# Minibinder edits against a Streptomyces ASCH domain-containing protein

The target was an ASCH domain-containing protein from an unclassified Streptomyces.

Target sequence (possibly one domain of the protein): MNSQSLYFHPDYLDAVRAGRKTTTVRFRDPVEAGPVSLVFELDEEVVLPGVVTQVTEKTVARLSDVDARADGFRDLAELHDRLRYHYPDIGPADTITVVHFRPVR

Starting minibinder: GIEEDKEELRRLFAGVNGKRPKFWRVERILDRLADRIEEASPNSREARRLARSYRRFGAEMRILAPQWGSAKTAKEKARVIDAYREVGREFAAQ

Structure prediction before any mutation:
């Protein structure tokens, strides 16, 4: 049985390895707590073993600068820009999940 | 250059075998290709139209990538692959 995978843009690899990115915000993406493969799309795919420690929900409107920094961004404006980059139809009333995770090693 | 980027895109679009497409690599090459085409022919209406198409295809990759992550069944993953292949066919038609 394949483990759960979380796919990341390759730009996030360094932040995840360094512990600066400890959450990922997802929309319409059910994620379960427990073991996970953290997958980064480089020319050769990089897979880090990890664990999802917590999954919480809130609306986009409830996101804060604290959420953004945990997600690896400077501030809320960057997080909002990145959400619209991936989810062009996302709006402030939409429910997102905040996935807390860490690499095992 | 331009021809190397097109050849790499052809390989990436053709190389899907049930595995996750290289969405971010395809997106990066498409954006770079669009820039290169406009730089090579800055006064060409046709070059601007083509660059717009390539940037649109890149934007499709940004949308498809999270859909792959959300796809939990083989049927859902197949739909994402079908959409990816459709972008590849549109690219080839340019």
């Amino acid at each position: 049985m394949n483990s759960q995978s979380l796919y990341f843009h390759p730009d996030y690899l360094d932040a995840v390895r360094a512990g600066r990115k400890t959450t990922t915000v997802r929309f319409r993406d059910p994620v379960e707590a427990g073991p996970v493969s953290l997958v980064f799309e480089l020319d050769e795919e990089v897979v880090l073993p990890g664990v999802v420690t917590q999954v919480t929900e809130k609306t986009v409107a409830r996101l804060s600068d604290v959420d953004a920094r945990a997600d690896g961004f400077r501030d809320l404006a960057e997080l909002h820009d990145r959400l619209r980059y991936h989810y062009p139809d996302i709006g402030p009333a939409d429910t997102i999940t905040v996935v807390h995770f860490r690499p095992v090693r | 250059g331009i021809e190397e980027d097109k050849e790499e895109l052809r390989r990436l679009f053709a190389g899907v075998n049930g595995k996750r497409p290289k969405f971010w690599r395809v997106e990066r090459i498409l954006d770079r290709l669009a820039d290169r085409i406009e730089e090579a022919s800055p006064n060409s209406r046709e070059a601007r139209r083509l660059a717009r198409s390539y940037r649109r295809f890149g934007a499709e990759m940004r949308i498809l990538a999270p859909q792959w992550g959300s796809a939990k069944t083989a049927k859902e993953k197949a739909r994402v692959i079908d959409a990816y292949r459709e972008v590849g066919r549109e690219f080839a038609a340019q």

All structures and binding effects here are model predictions, so experiments might show something different.

## The binder's helix 2 and the target's Glu41 and Tyr85

The first variant put methionine in place of the binder's Glu27 and alanine in place of Arg62, and it came out far behind the starting design in the prediction. Arg62 had rested against the target's Tyr85, which Glu27 only grazed. The variant could not be placed reliably on the target. Losing the long arginine side chain may have left that ring unsupported, though either edit could have been responsible.

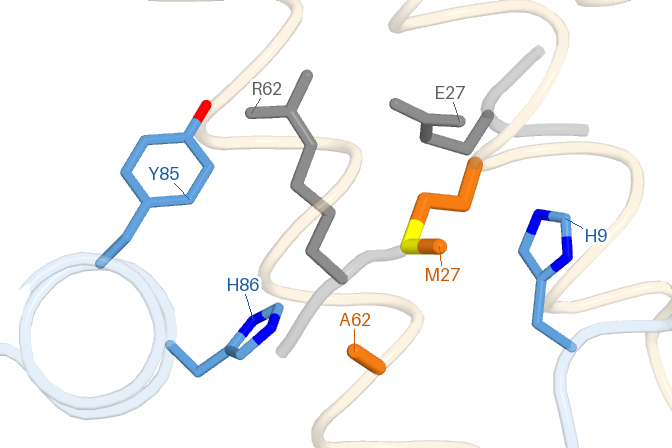
Alanine in place of Arg62 and methionine in place of Glu27 near the target's His9, Tyr85 and His86, with old side chains gray, new ones orange and target residues blue. In every panel, a dashed line is a polar contact in that particular model; the description keeps to bonds found in a majority of the models.

Lysine in place of the binder's Arg25 scored level with the starting design. Both residues hydrogen-bonded through their backbone to the target's Glu41 and formed a salt bridge with its Asp43, so either positive side chain seemed adequate. The starting sequence remained the working design.

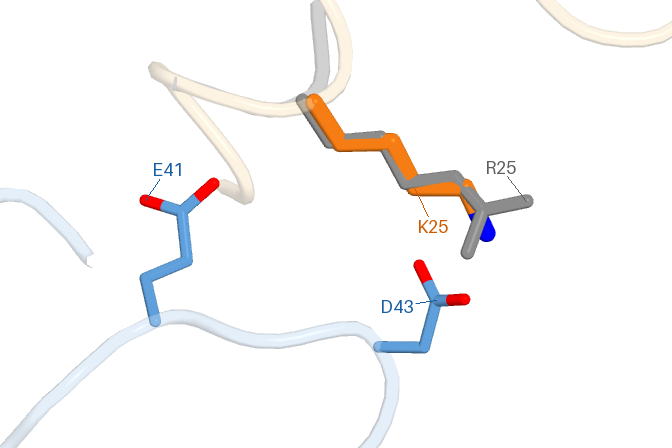
Lysine in place of Arg25, beside the target's Glu41 and Asp43.

Tyrosine in place of Trp24, aspartate in place of Glu27 and arginine in place of Ile63 together left predicted binding essentially unchanged, and were not kept. Like the tryptophan, Tyr24 lay against the target's His9, Pro10, Glu41 and His86, but it exchanged Tyr85 for Tyr7 and Phe8. Asp27 hydrogen-bonded to the target's Tyr85, while Arg63 gave up isoleucine's contact with Pro88. The binder's Arg20 also switched its salt bridge from the target's Glu41 to Glu45. Gains and losses may have cancelled.

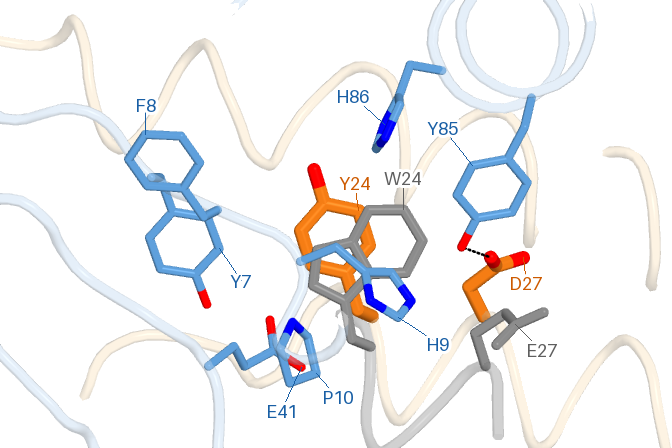
Tyrosine in place of Trp24 and aspartate in place of Glu27, with the target's Tyr7 through Pro10, Glu41, Tyr85 and His86.

## Around the target's Tyr7, Asp29 and Asp43

Lysine in place of the binder's Gly69 was predicted to diminish binding sharply. The glycine, in helix 3, had sat just within reach of the target's Tyr7 and Asp29, and the variant had no dependable binding position. A nearby aspartate might seem to invite a lysine, but there was probably too little room for one.

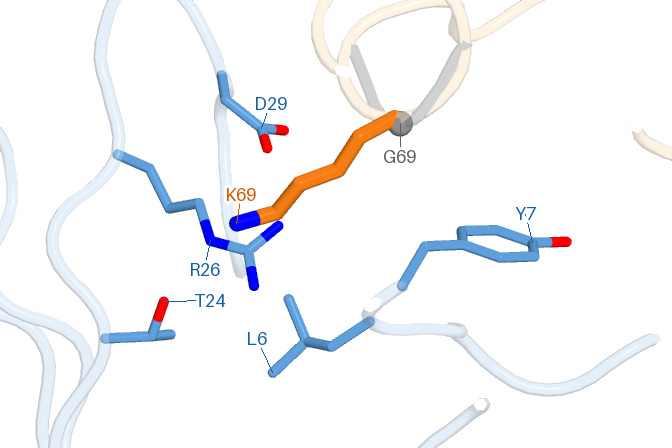
Lysine in place of Gly69, overlaid on the earlier design's pose near the target's Tyr7, Arg26 and Asp29.

Glutamine in place of Lys22, paired with phenylalanine in place of Arg25, scored far below the working design. Lys22 had skimmed the target's Glu41, Leu42 and Asp43, and Arg25 had paired with Asp43. No trustworthy complex emerged. Both edits removed positive charge facing an acidic loop, which is a plausible cause, although their effects could not be separated.

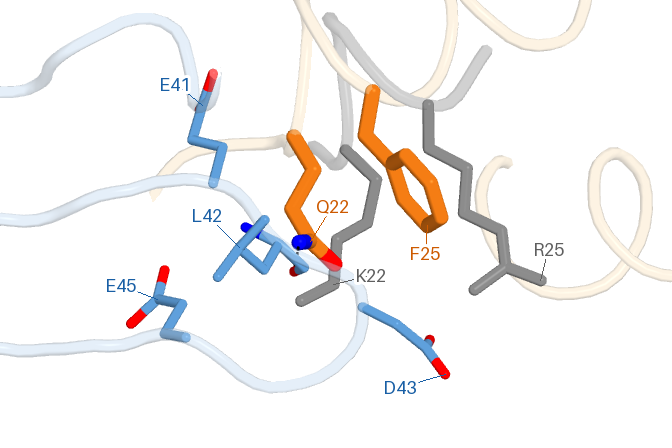
Glutamine in place of Lys22 and phenylalanine in place of Arg25, by the target's Glu41, Leu42, Asp43 and Glu45.

The next variant had tyrosine in place of Phe23, isoleucine in place of Trp68 and methionine in place of Lys72. It was computed to be strongly unfavorable. Phe23 had bonded to the target's Glu41 through its backbone, Trp68 had leaned on Tyr7, and Lys72 had made a salt bridge with Asp29. With an aromatic contact and a charge pair both removed, the binding arrangement became uncertain, and no single edit could be blamed.

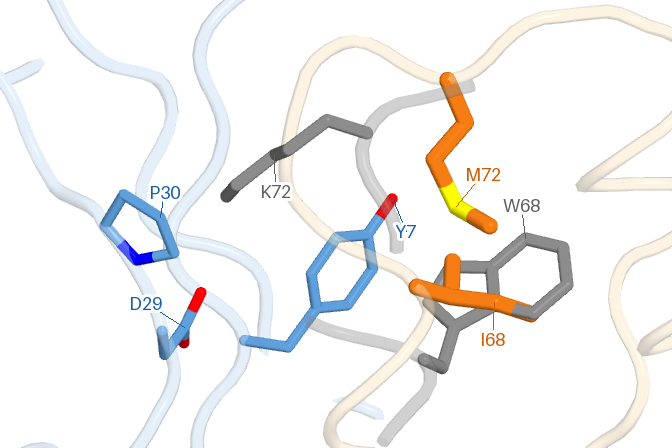
Isoleucine in place of Trp68 and methionine in place of Lys72, with the target's Tyr7, Asp29 and Pro30.

On its own, phenylalanine in place of the binder's Trp68 was expected to hurt binding. The tryptophan had lain against the target's Tyr7, whereas the variant did not settle convincingly on the target. Aromatic character alone appeared insufficient, perhaps because phenylalanine is smaller and has no polar group.

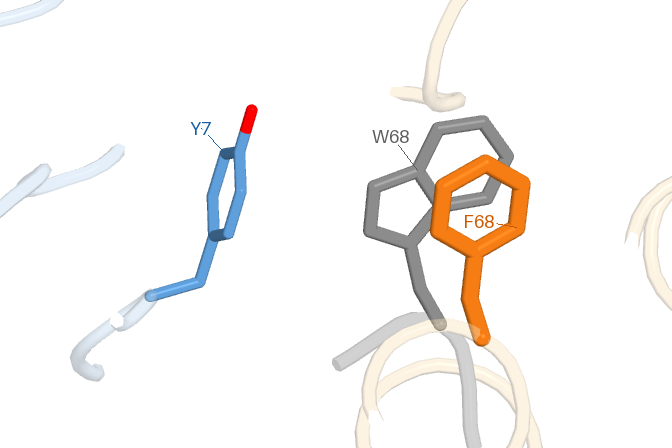
Phenylalanine in place of Trp68, next to the target's Tyr7.

Alanine in place of the binder's Ser70 came out ahead in the prediction, and this variant became the working design. Serine had hydrogen-bonded to the backbone of the target's Arg28 and touched Asp29, and alanine kept only the Asp29 contact. The contacts therefore did not explain the gain. Alanine's greater preference for helices may have steadied this part of helix 3.

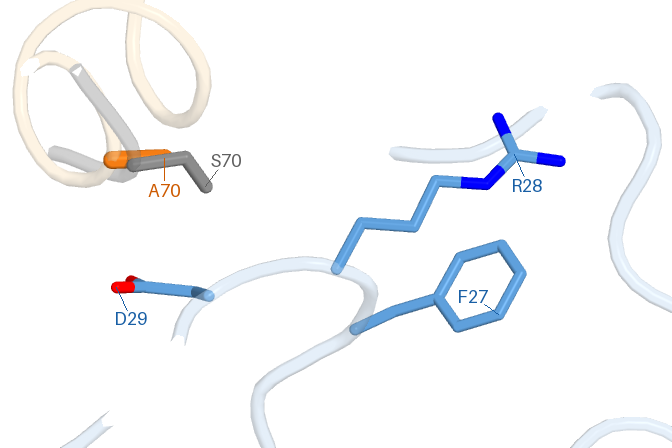
Alanine in place of Ser70, by the target's Phe27, Arg28 and Asp29.

With glutamate in place of the binder's Lys72, the design fell far behind in the prediction. The salt bridge to the target's Asp29 disappeared, and Glu72 merely brushed Pro30. The binder's Tyr7 contact through Trp68 went too, as did those of Ala70 with the target's Asp29 and Trp24 with its Tyr85. Repulsion between the two acids probably disturbed the wider fit, and a new salt bridge from the binder's Lys22 to the target's Glu45 did not compensate.

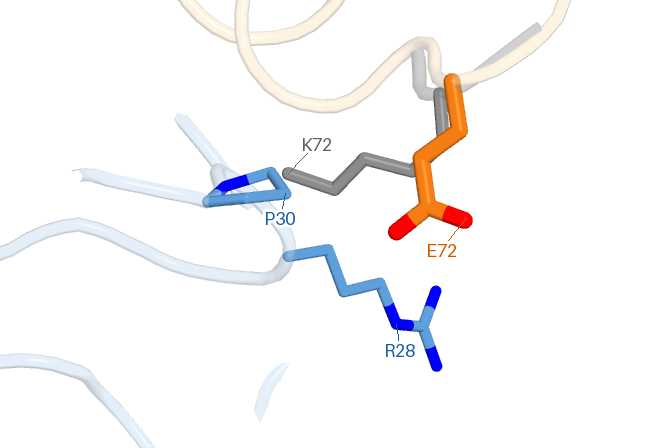
Glutamate in place of Lys72, with the old binder overlaid on the new pose near the target's Arg28 and Pro30.

## The binder's helix 3 and its surroundings

Leucine in place of Phe57, threonine in place of Pro66 and tyrosine in place of Trp68 were together predicted to boost binding, and all were carried forward. Position 57 had no lasting target contact before or after. Thr66 lay on the target's His86 and Tyr87, as proline had by this stage, and Tyr68 maintained the contact with Tyr7. Elsewhere, the binder's Lys22 settled against the target's Glu41 and Asp43, and Trp24 traded Pro10 for Phe8. Removing a proline may have relaxed the helix, and tyrosine offers a polar group that phenylalanine lacked, but neither edit was tested alone.

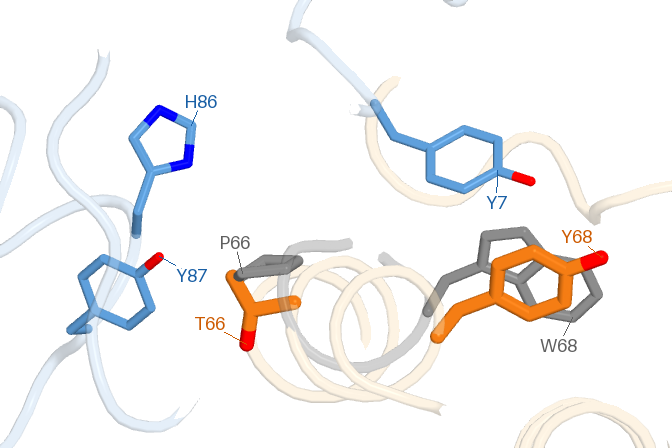
Threonine in place of Pro66 and tyrosine in place of Trp68, with the target's Tyr7, His86 and Tyr87.

A variant with tryptophan in place of Lys22, valine in place of Arg62 and tyrosine in place of Thr66 scored well below the working design, by a large margin. The binder shifted on the target. Trp22 touched the target's Glu41 and Glu44 but lacked lysine's hydrogen bonds to the backbone of Leu42 and Asp43. Val62 met the target's His86 instead of gripping Tyr85, and Tyr66 left His86 and Tyr87 for Arg26. The binder's Trp24 and Glu27 also lost Tyr85, suggesting that the combined changes in size had disrupted the fit around that ring.

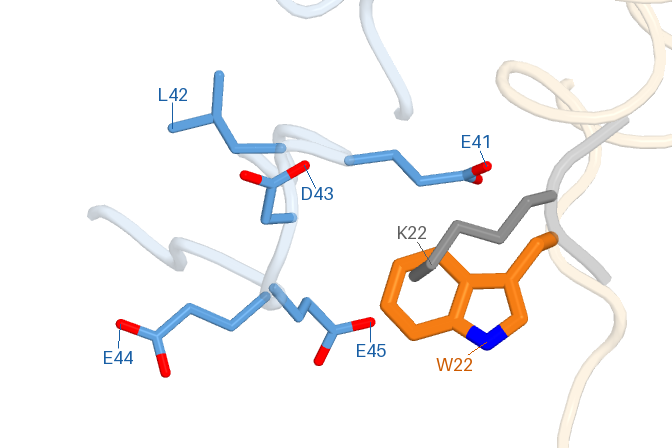
Tryptophan in place of Lys22, alongside the target's Glu41 through Glu45.

Phenylalanine back in place of Leu57, isoleucine in place of Gln67 and glutamate in place of Arg79 were computed to be unfavorable as a set. None of these binder positions touched the target consistently in either form, yet Ile63 lost its contact with the target's Pro88. An indirect effect on the binder's helices was possible, but the contacts offered no clear cause.

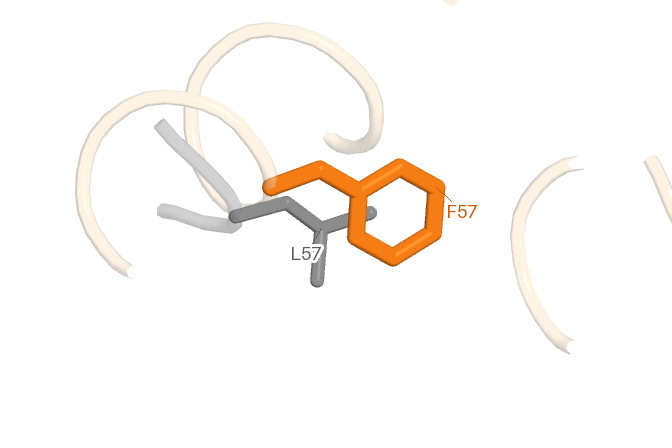
Phenylalanine in place of Leu57, with no target residue close enough to be drawn.

Phenylalanine in place of the binder's Gly69 was expected to hurt binding severely. Where glycine had made only glancing contact, the new ring pressed on the target's Tyr7, and the binder's Tyr68 lost its own contact there. The ring seemed to displace an existing interaction. Together with the lysine result, this suggested that position 69 had no space for a large side chain.

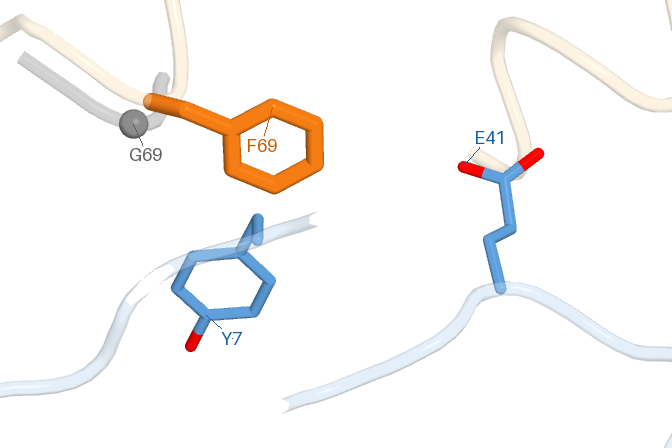
Phenylalanine in place of Gly69, near the target's Tyr7 and Glu41.

## The binder's loops and the helices beside them

Lysine in place of Arg20, combined with leucine in place of Lys72, was predicted to diminish binding greatly. Arg20 had lain against the target's Tyr7 while forming a salt bridge with Glu41. Lys72 had paired with the target's Asp29, touched Pro30 and hydrogen-bonded to its backbone. The variant's placement was unreliable. Leucine cannot make those polar interactions, and lysine lacks arginine's flat tip for lying on a ring, so either edit could have contributed.

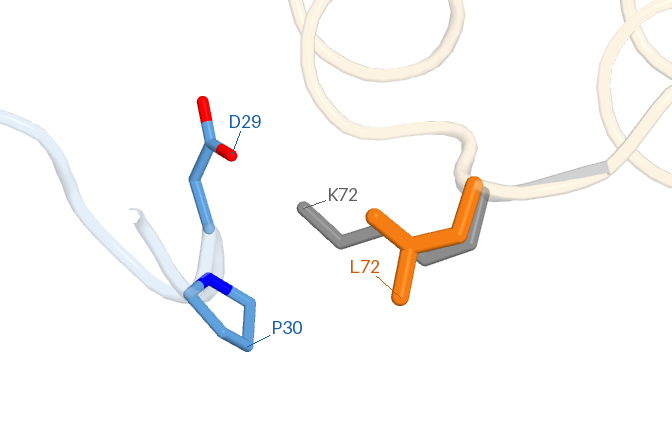
Leucine in place of Lys72, overlaid on the earlier design's pose beside the target's Asp29 and Pro30.

Tyrosine in place of Glu27 and lysine in place of Ala70 came out far behind in the prediction. In the working design, Glu27 touched and hydrogen-bonded to the target's Tyr85, while Ala70 sat against Asp29. No convincing complex was found for the variant. Both replacements were larger, so crowding at either site was a reasonable explanation.

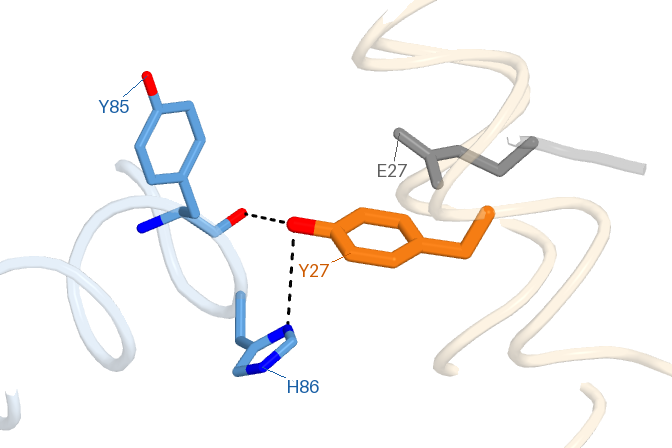
Tyrosine in place of Glu27, near the target's Tyr85 and His86.

Leucine in place of the binder's Phe23 was computed to be highly unfavorable, even though the backbone hydrogen bond to the target's Glu41 survived. The changes appeared elsewhere: Trp24 moved from the target's Phe8 to Pro10, Arg62 lost its bond to the backbone of Tyr85, and Thr66 exchanged close packing on His86 for a hydrogen bond to its backbone. The phenyl ring may have been supporting the binder's own structure and positioning these residues.

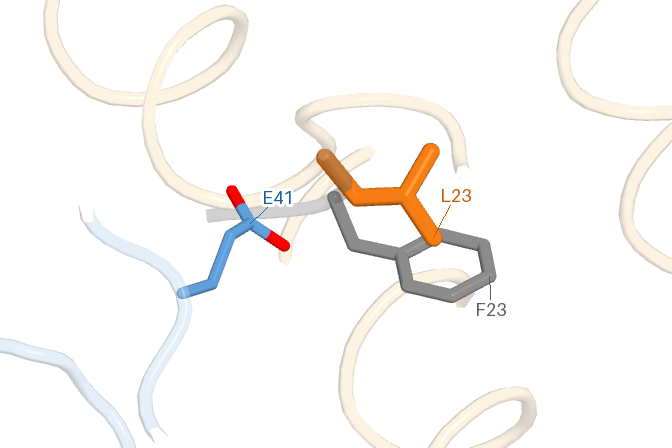
Leucine in place of Phe23, beside the target's Glu41.

Asparagine in place of Trp24, together with phenylalanine in place of Thr66, scored far below the working design. Trp24 had spanned the target's Phe8, His9, Glu41, Tyr85 and His86, and Thr66 had rested on His86 and Tyr87. The variant had no well-defined position on the target. A small polar side chain probably could not fill the space that tryptophan or tyrosine had occupied, though the added bulk at position 66 may also have mattered.

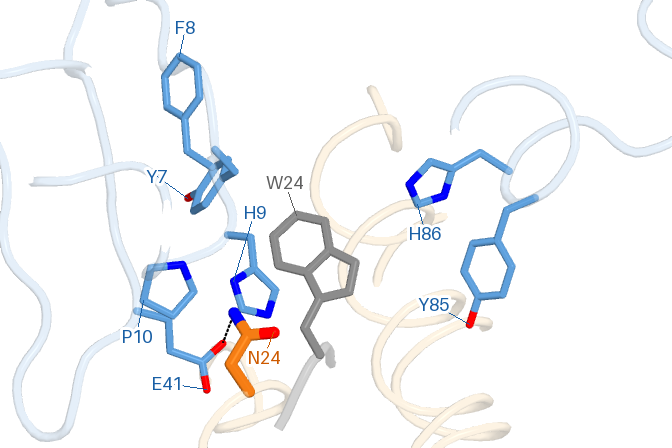
Asparagine in place of Trp24, among the target's Tyr7 through Pro10, Glu41, Tyr85 and His86.

Lysine in place of Arg25, this time with alanine in place of Met61, was expected to help binding, and both edits entered the working design. Lys25 preserved the backbone hydrogen bond to the target's Glu41 and the salt bridge with Asp43. Neither residue at position 61 stayed in touch with the target, so the contacts left the gain unexplained. The lysine's earlier neutral result hinted at a role for Ala61, but that test had used a different background.

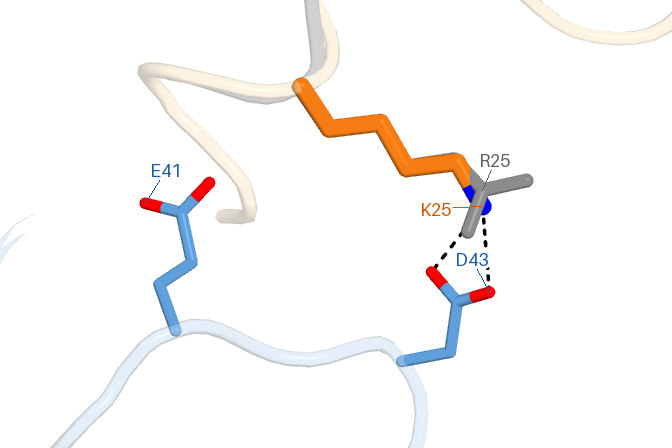
Lysine in place of Arg25, with the target's Glu41 and Asp43.

Tyrosine in place of Arg20, serine in place of Thr66 and glycine in place of Ala70 were predicted to diminish binding heavily, and were not kept. The old residues had engaged the target's Tyr7 and Glu41, its His86 and Tyr87, and its Asp29, respectively. The variant could not be positioned with confidence. Tyrosine removed the charge that had paired with Glu41, while the other edits each took away a methyl group and may have loosened helix 3.

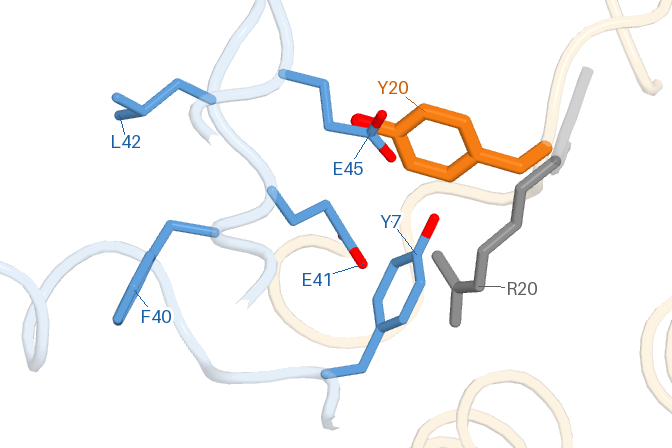
Tyrosine in place of Arg20, near the target's Tyr7, Phe40, Glu41, Leu42 and Glu45.

## What the predictions favor for this target

The best design overall carried Lys25, Leu57, Ala61, Thr66, Tyr68 and Ala70. It scored far above the starting design, with a confidently predicted interface.

Final sequence: GIEEDKEELRRLFAGVNGKRPKFWKVERILDRLADRIEEASPNSREARRLARSYRRLGAEARILATQYGAAKTAKEKARVIDAYREVGREFAAQ

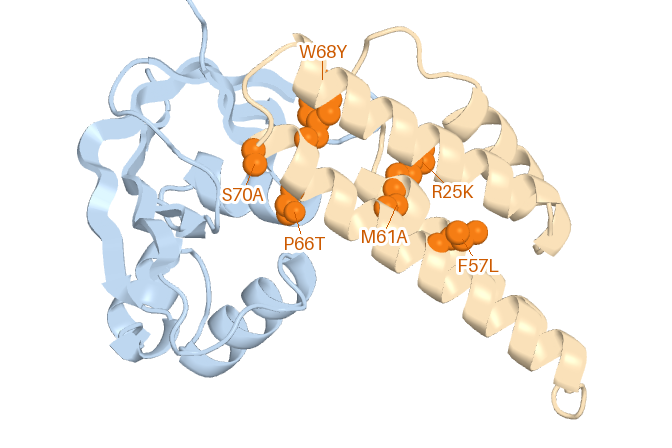
The whole final complex, with the target pale blue, the binder pale orange and side chains that differ from the start as orange spheres.

The predictions favor positive binder residues facing the target's acidic loops: Arg20 at Glu41, Lys22 along Glu41 to Asp43, lysine or arginine at position 25 for Asp43, and Lys72 at Asp29. The backbone of binder residues 23 to 25 also holds the target's Glu41.

They favor a large aromatic residue at binder position 24, between the target's His9 and His86, with tryptophan retained and tyrosine tolerated in one combination. Phe23 appears to provide structural support. The target's Tyr85 to Pro88 stretch is served by the binder's Glu27, Arg62, Ile63 and Thr66, although these were only edited in combinations. Against the target's Tyr7, binder position 68 suits tyrosine or tryptophan, followed by small residues, glycine at 69 and alanine at 70.

The clearest things to avoid in the binder are a large side chain at 69, an acid at 72, leucine at 23 and phenylalanine at 68. Combinations that stripped positive charge from the interface or put a large ring at 66 were also predicted to bind much more weakly.